The binder covered a surface of a GNAT family acetyltransferase from Rothia that comprised helices bearing aromatic and charged side chains, several β-strands, and a loop adjoining one of those strands. The starting design was an 85-residue minibinder.

Target sequence: MPDALTIRPATPNDAQSIARIRVQGWRFAYQGLISQDYLDSLSVAEDTERMRGYLSQFPRNSPPSRSASVQGSGDGEKRSFMLAARGDAVLGFCGFSAVPDKAYRPERAVPAGTMVGRLHSLYIDPDSLGQSIGHTLMNHALSTFAAWGCEHATLWVLEGNSRAISFYERQGWRCTGATKVDQSFGPCLVEHEMTVQL

Starting binder sequence: MLERRVPLFGGRIGTARIRLLPGNRVAVELTWEDNGEVVTRRKVFQHVSLEADEVSLDFSPFSPPELLMPVEIEVPREELLRTAQ

In the starting model, binder strand 4 paired through its backbone with target residues T179, V181 and Q183, while the binder loop from P61 to P70 lay against target residues including W26, Y38, R50, Y54, H120 and W156. All structures and outcomes were computed rather than measured, with each effect taken from a comparison of predicted interfaces. Every mutant was made from, and compared with, the best design so far, which was initially the starting design.

The P65V mutation left predicted binding essentially unchanged. In the binder's loop, valine kept proline's backbone hydrogen bond to target R22 and its contacts with W26 and L42, and added packing against R22. Either small nonpolar residue appeared adequate, and the mutation was not retained.

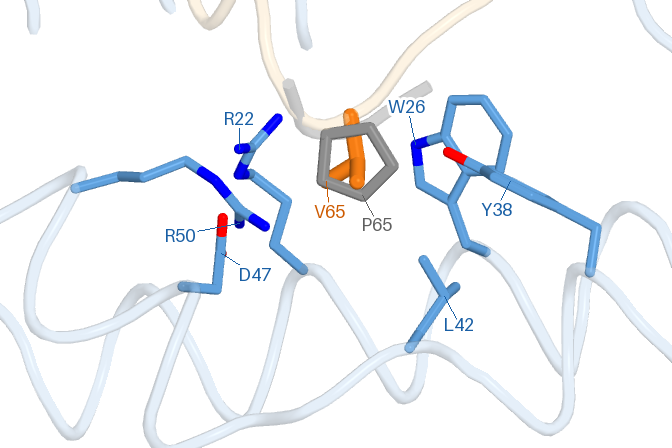
Binder mutation P65V, with the old side chain in gray, the new one in orange, and target residues including R22, W26 and L42 in blue. Throughout, dashed lines are the polar contacts of just the one model drawn; the discussion ignores those that don't recur across predictions.

S56F, in binder strand 5, scored about level with the starting design. Serine had only grazed target Y104, whereas phenylalanine lay against K102 and A103. Binder F62 also picked up target I34 and F185, but the added contact brought no computed benefit, and serine was kept.

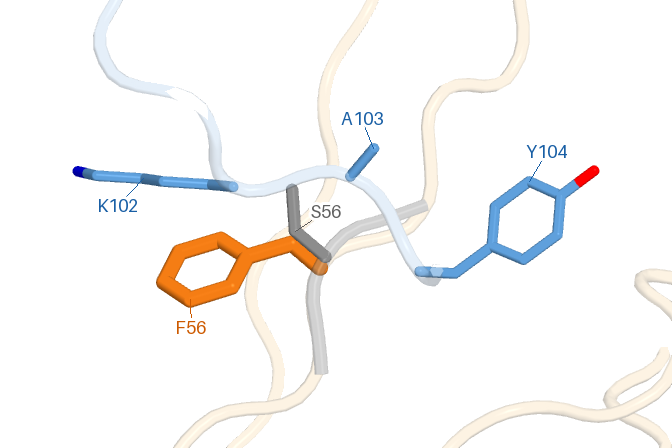
S56F beside target K102, A103 and Y104.

The calculation was indifferent to P64T. This loop proline had rested on target F185, while threonine made only glancing contact with W26 and D182. The proline's packing therefore seemed dispensable, although the design was left as it was.

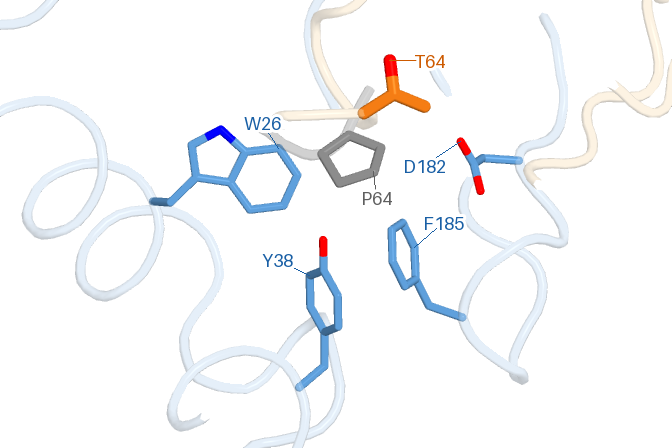
P64T with target W26, Y38, D182 and F185.

P70A was predicted to impair binding severely. Proline, in the same binder loop, had packed against target H120, and the mutant could not be placed on the target with confidence. Alanine offers less surface and frees the backbone that the proline ring restrains, so lost packing or a looser loop may have been responsible. Proline was retained.

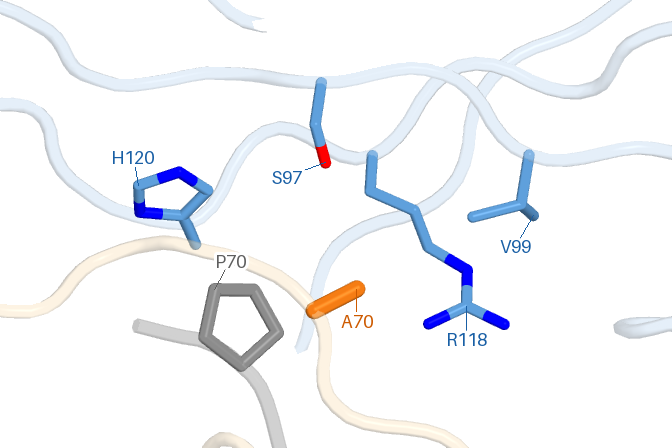
P70A overlaid on the earlier design's pose, near target S97, V99, R118 and H120.

With R42Q, in binder strand 4, computed binding stayed about the same. Glutamine reproduced arginine's backbone pairing and packing with target Q183, as well as the backbone hydrogen bond to S184. Such main-chain bonds need no particular side chain, which probably explained the tolerance. The mutation was not carried forward.

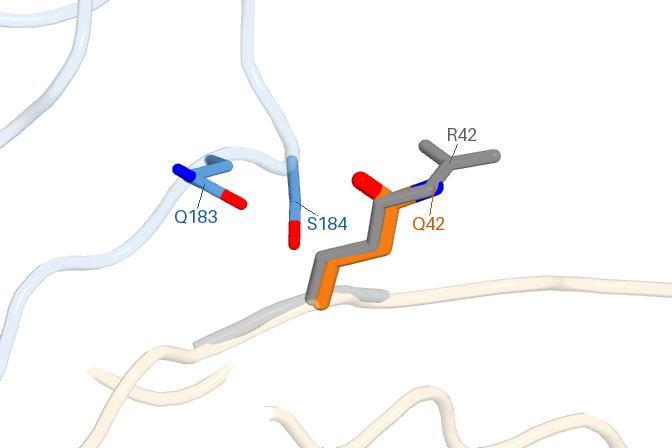
R42Q next to target Q183 and S184.

E74L made no appreciable difference to the prediction and was not adopted. Neither glutamate nor leucine at this position in binder strand 6 touched the target consistently, so the change in charge had no evident partner to act on.

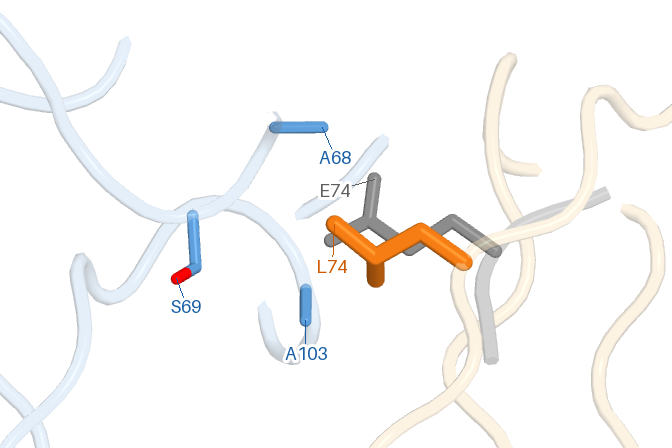
E74L with target A68, S69 and A103.

L68K was strongly disfavored by the calculation. The loop leucine had nestled against R50, M51 and Y54 on a target helix, and with lysine no reliable binding mode was found. A positive charge was probably ill suited to a largely nonpolar site bordered by arginine. Leucine stayed in place.

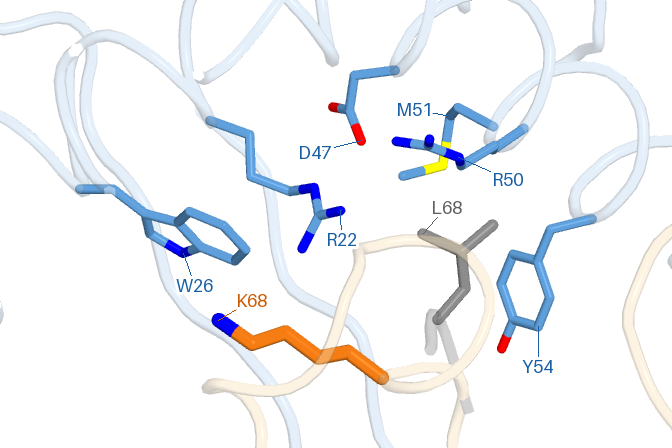
L68K among target R22, R50, M51 and Y54.

Computed binding went down sharply with E66A, which was also discarded. The glutamate in the binder loop had hydrogen-bonded to target Y38 and lain against R50, and the mutant's placement was uncertain. Alanine has no side-chain acceptor for the tyrosine hydroxyl and no negative charge to complement the arginine, and either loss could have mattered.

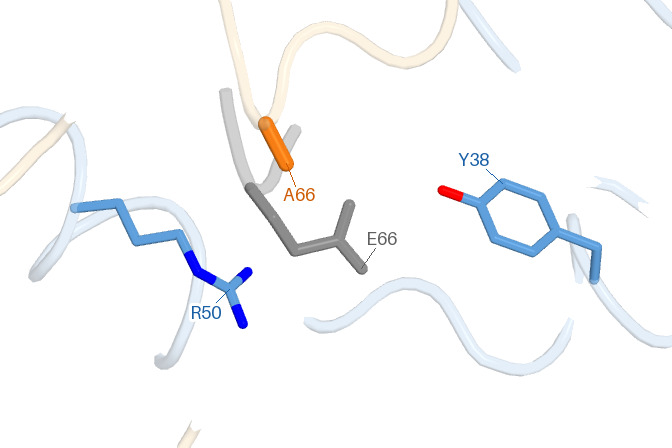
E66A with target Y38 and R50.

The combination of D53H, S56Y and P65F was predicted to strengthen binding. Binder D53, in a loop, had sat near the like-charged target E107, whereas histidine made no lasting contact. Y56 reached target K102, where serine had only brushed Y104. F65 preserved the backbone hydrogen bond to target R22 and the contacts with W26 and L42, and also packed against R22 and D47. Relief of repulsion and fuller packing were both plausible causes, but no mutation was tested alone, and the earlier S56F and P65V had been neutral. This mutant became the best design so far.

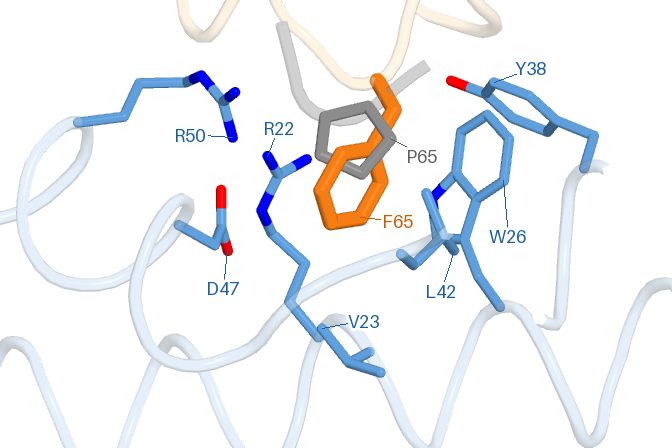
P65F, one of the combined mutations, with target R22, V23, W26, L42 and D47.

F62P scored above that triple mutant. The loop phenylalanine had touched target W26, Y30, I34, L158 and E191, whereas proline sat against W156 and L158, and binder P64 came into contact with target F185. The smaller footprint did not itself explain the gain; proline may have held the loop in a shape that suited the surface. The mutation was carried forward together with the previous three.

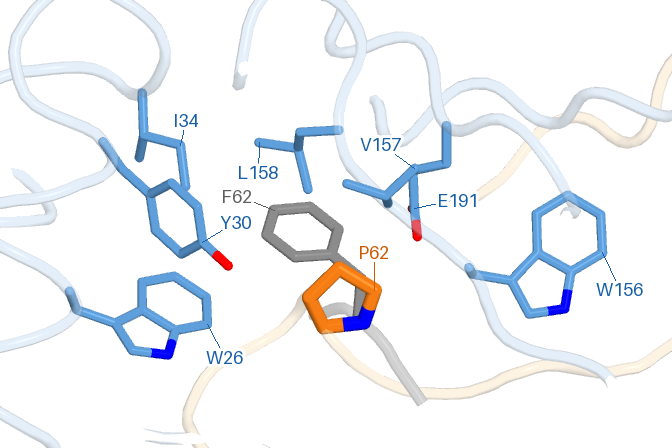
F62P amid target W26, Y30, I34, W156, L158 and E191.

L68H was predicted to weaken binding and was not kept. Histidine still packed against target R50, M51 and Y54, but the backbone hydrogen bond moved from H120 to Y54. Elsewhere, binder F9 lost target R79, and binder N35 lost its hydrogen bond to the backbone of E46. Together with L68K, this suggested that the site preferred an aliphatic side chain to a polar or charged one.

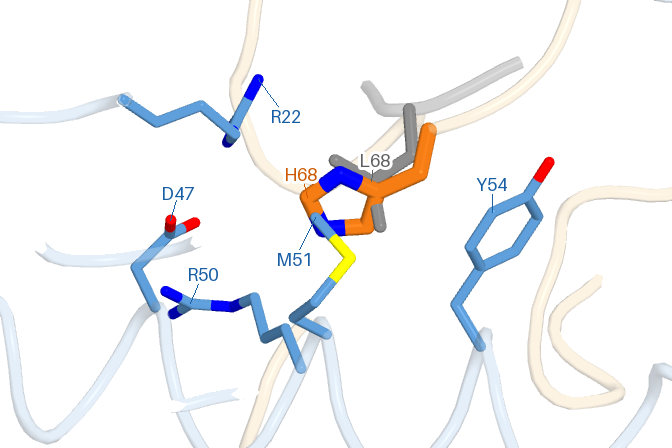
L68H with target R22, D47, R50, M51 and Y54.

E72F, in binder strand 6, was neither favored nor disfavored. A salt bridge to target R118 was exchanged for nonpolar contact with V99. The two interactions may have been of similar worth, or both minor, and glutamate was retained.

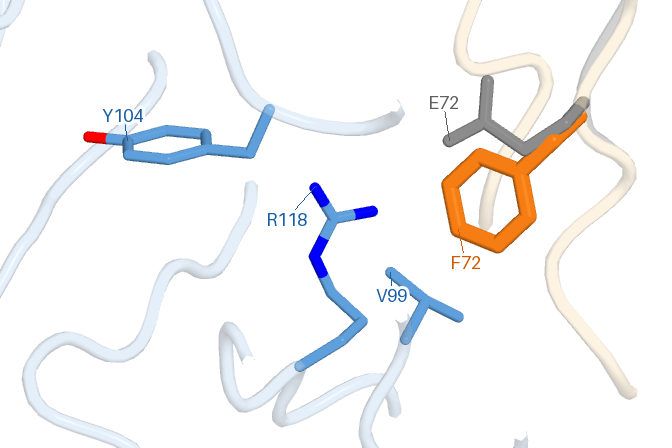
E72F near target V99, Y104 and R118.

R41I scored far below the best design so far and was dropped. In binder strand 4, arginine had lain along target S184 and F185, but the shorter, branched isoleucine reached only S184. Binder F9 also lost target Q57 and R79, and the bond from binder N35 to target E46 disappeared, suggesting a disturbance beyond the mutated site.

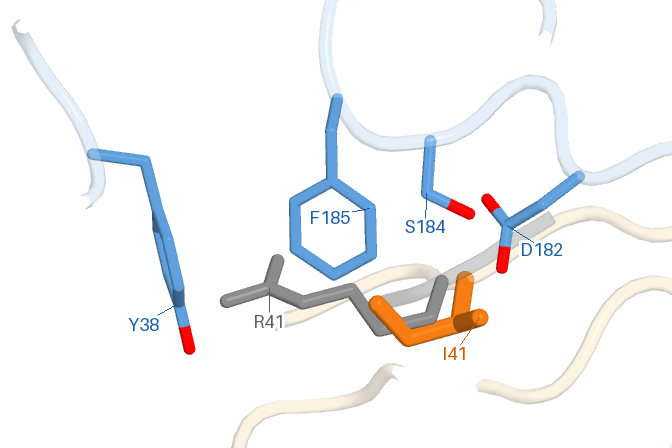
R41I with target Y38, D182, S184 and F185.

R41Y, at the same position, was predicted to impair binding greatly. Tyrosine maintained contact with both target S184 and F185, yet the same binder F9 and N35 interactions were lost. Local packing thus could not account for both substitutions. Arginine's charge or its long, flexible chain may have been needed, although the contacts did not establish why, and it was kept.

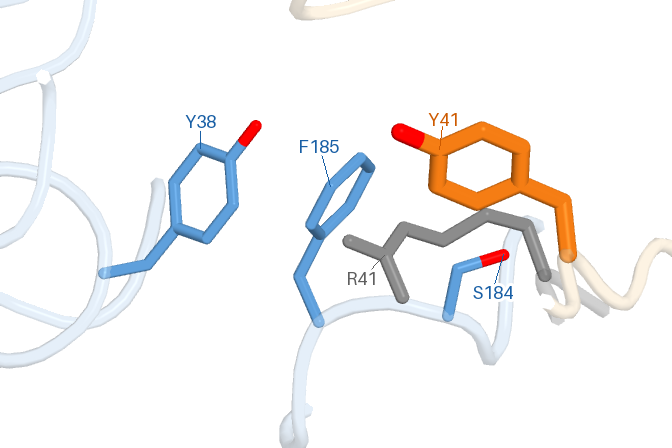
R41Y beside target Y38, S184 and F185.

Computed binding went down with K43E, also in strand 4. Lysine had formed salt bridges with target D182 and E191 despite lying near K180. Glutamate reversed this pattern, pairing with K180 but facing the acidic residues, and binder P61 and P62 lost contact with target H120 and W156, respectively. The site appeared to be acidic on balance, and lysine was retained.

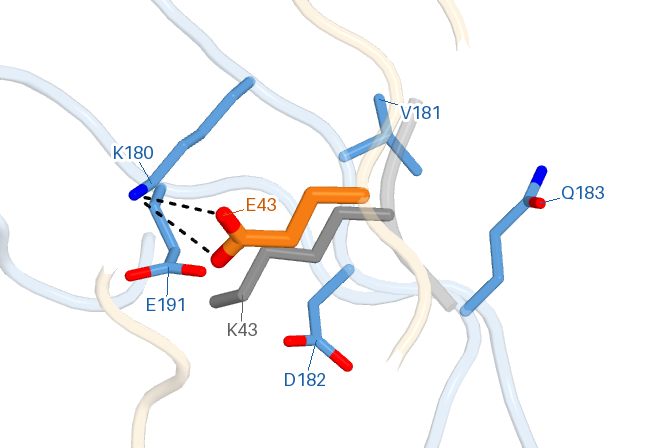
K43E with target K180, D182 and E191.

S63L was favored by the calculation. The loop serine had hydrogen-bonded to target D182, whereas leucine packed against W26, D182, L189 and E191. Binder D58 gained a salt bridge with target K180 and binder L68 reached R22, although a few other contacts, including that of binder P64 with F185, were lost. Burying nonpolar surface against the tryptophan and leucine probably outweighed the lost hydrogen bond. This mutant became the best design so far.

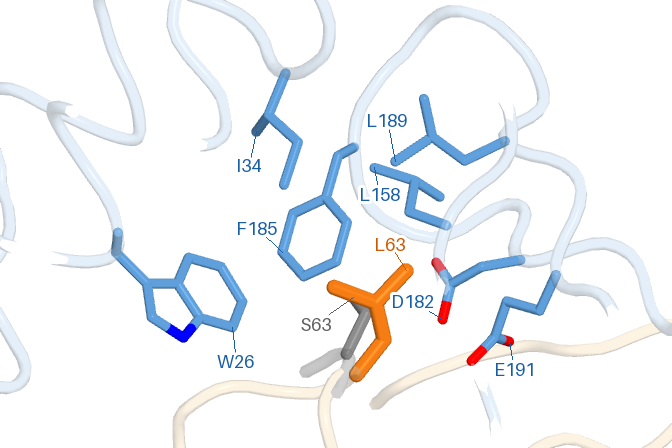
S63L among target W26, D182, F185, L189 and E191.

Y56S, P62F and F65P, which together restored the starting residues at those positions, were predicted to weaken binding drastically. Binder Y56 had by then made no consistent target contact, P62 had rested on W156, and F65 had packed against R22, W26, L42 and D47. The mutant yielded no dependable complex, so the loss could not be assigned to one mutation. A restored F62 might have crowded L63, since each had contacted target W26 and E191 in earlier models. The reversions were not adopted.

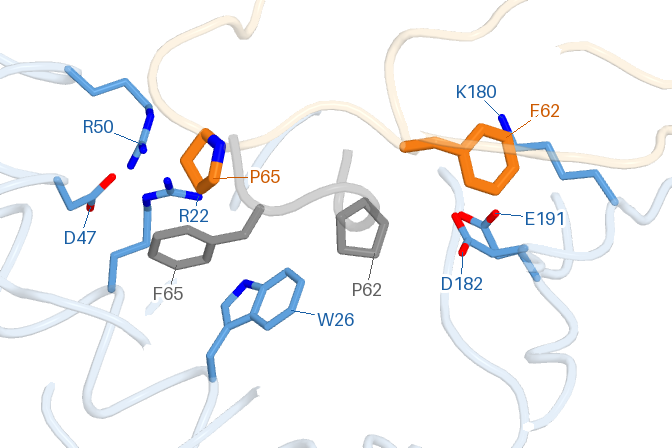
F65P and P62F overlaid on the earlier design's pose, with target R22, W26, D47, R50 and E191.

The best design overall carried D53H, S56Y, F62P, S63L and P65F. It scored far above the starting design, and its interface was predicted with confidence.

Final binder sequence: MLERRVPLFGGRIGTARIRLLPGNRVAVELTWEDNGEVVTRRKVFQHVSLEAHEVYLDFSPPLPFELLMPVEIEVPREELLRTAQ

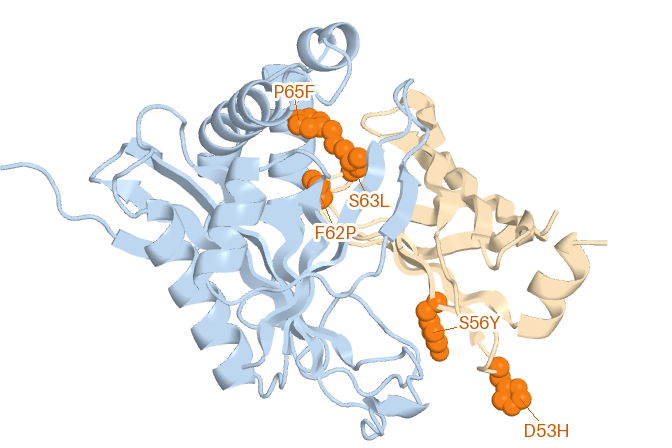
The final complex, with the target in pale blue, the binder in pale orange, and side chains that differ from the start as orange spheres.

Taken together, the predictions favored a binder that paired a strand with target T179, V181 and Q183 and laid a largely nonpolar loop across the neighboring surface. On the strand, they favored arginine at binder position 41, beside target S184 and F185, and a positive charge at 43, facing D182 and E191. In the loop, they favored proline at 62 against target W156, leucine at 63 against W26 and L189, glutamate at 66 for Y38 and R50, leucine at 68 against M51 and Y54, and proline at 70 against H120. Phenylalanine at 65 fitted against target R22, W26 and L42, but it was supported only in combination with other mutations.

Binder positions 42, 56, 64, 72 and 74 tolerated the single substitutions tried, with no predicted gain. The changes to avoid, according to the calculation, were isoleucine or tyrosine at 41, an acidic residue at 43, alanine at 66 or 70, a polar or charged residue at 68, and the joint return of positions 56, 62 and 65 to their starting residues once L63 was present.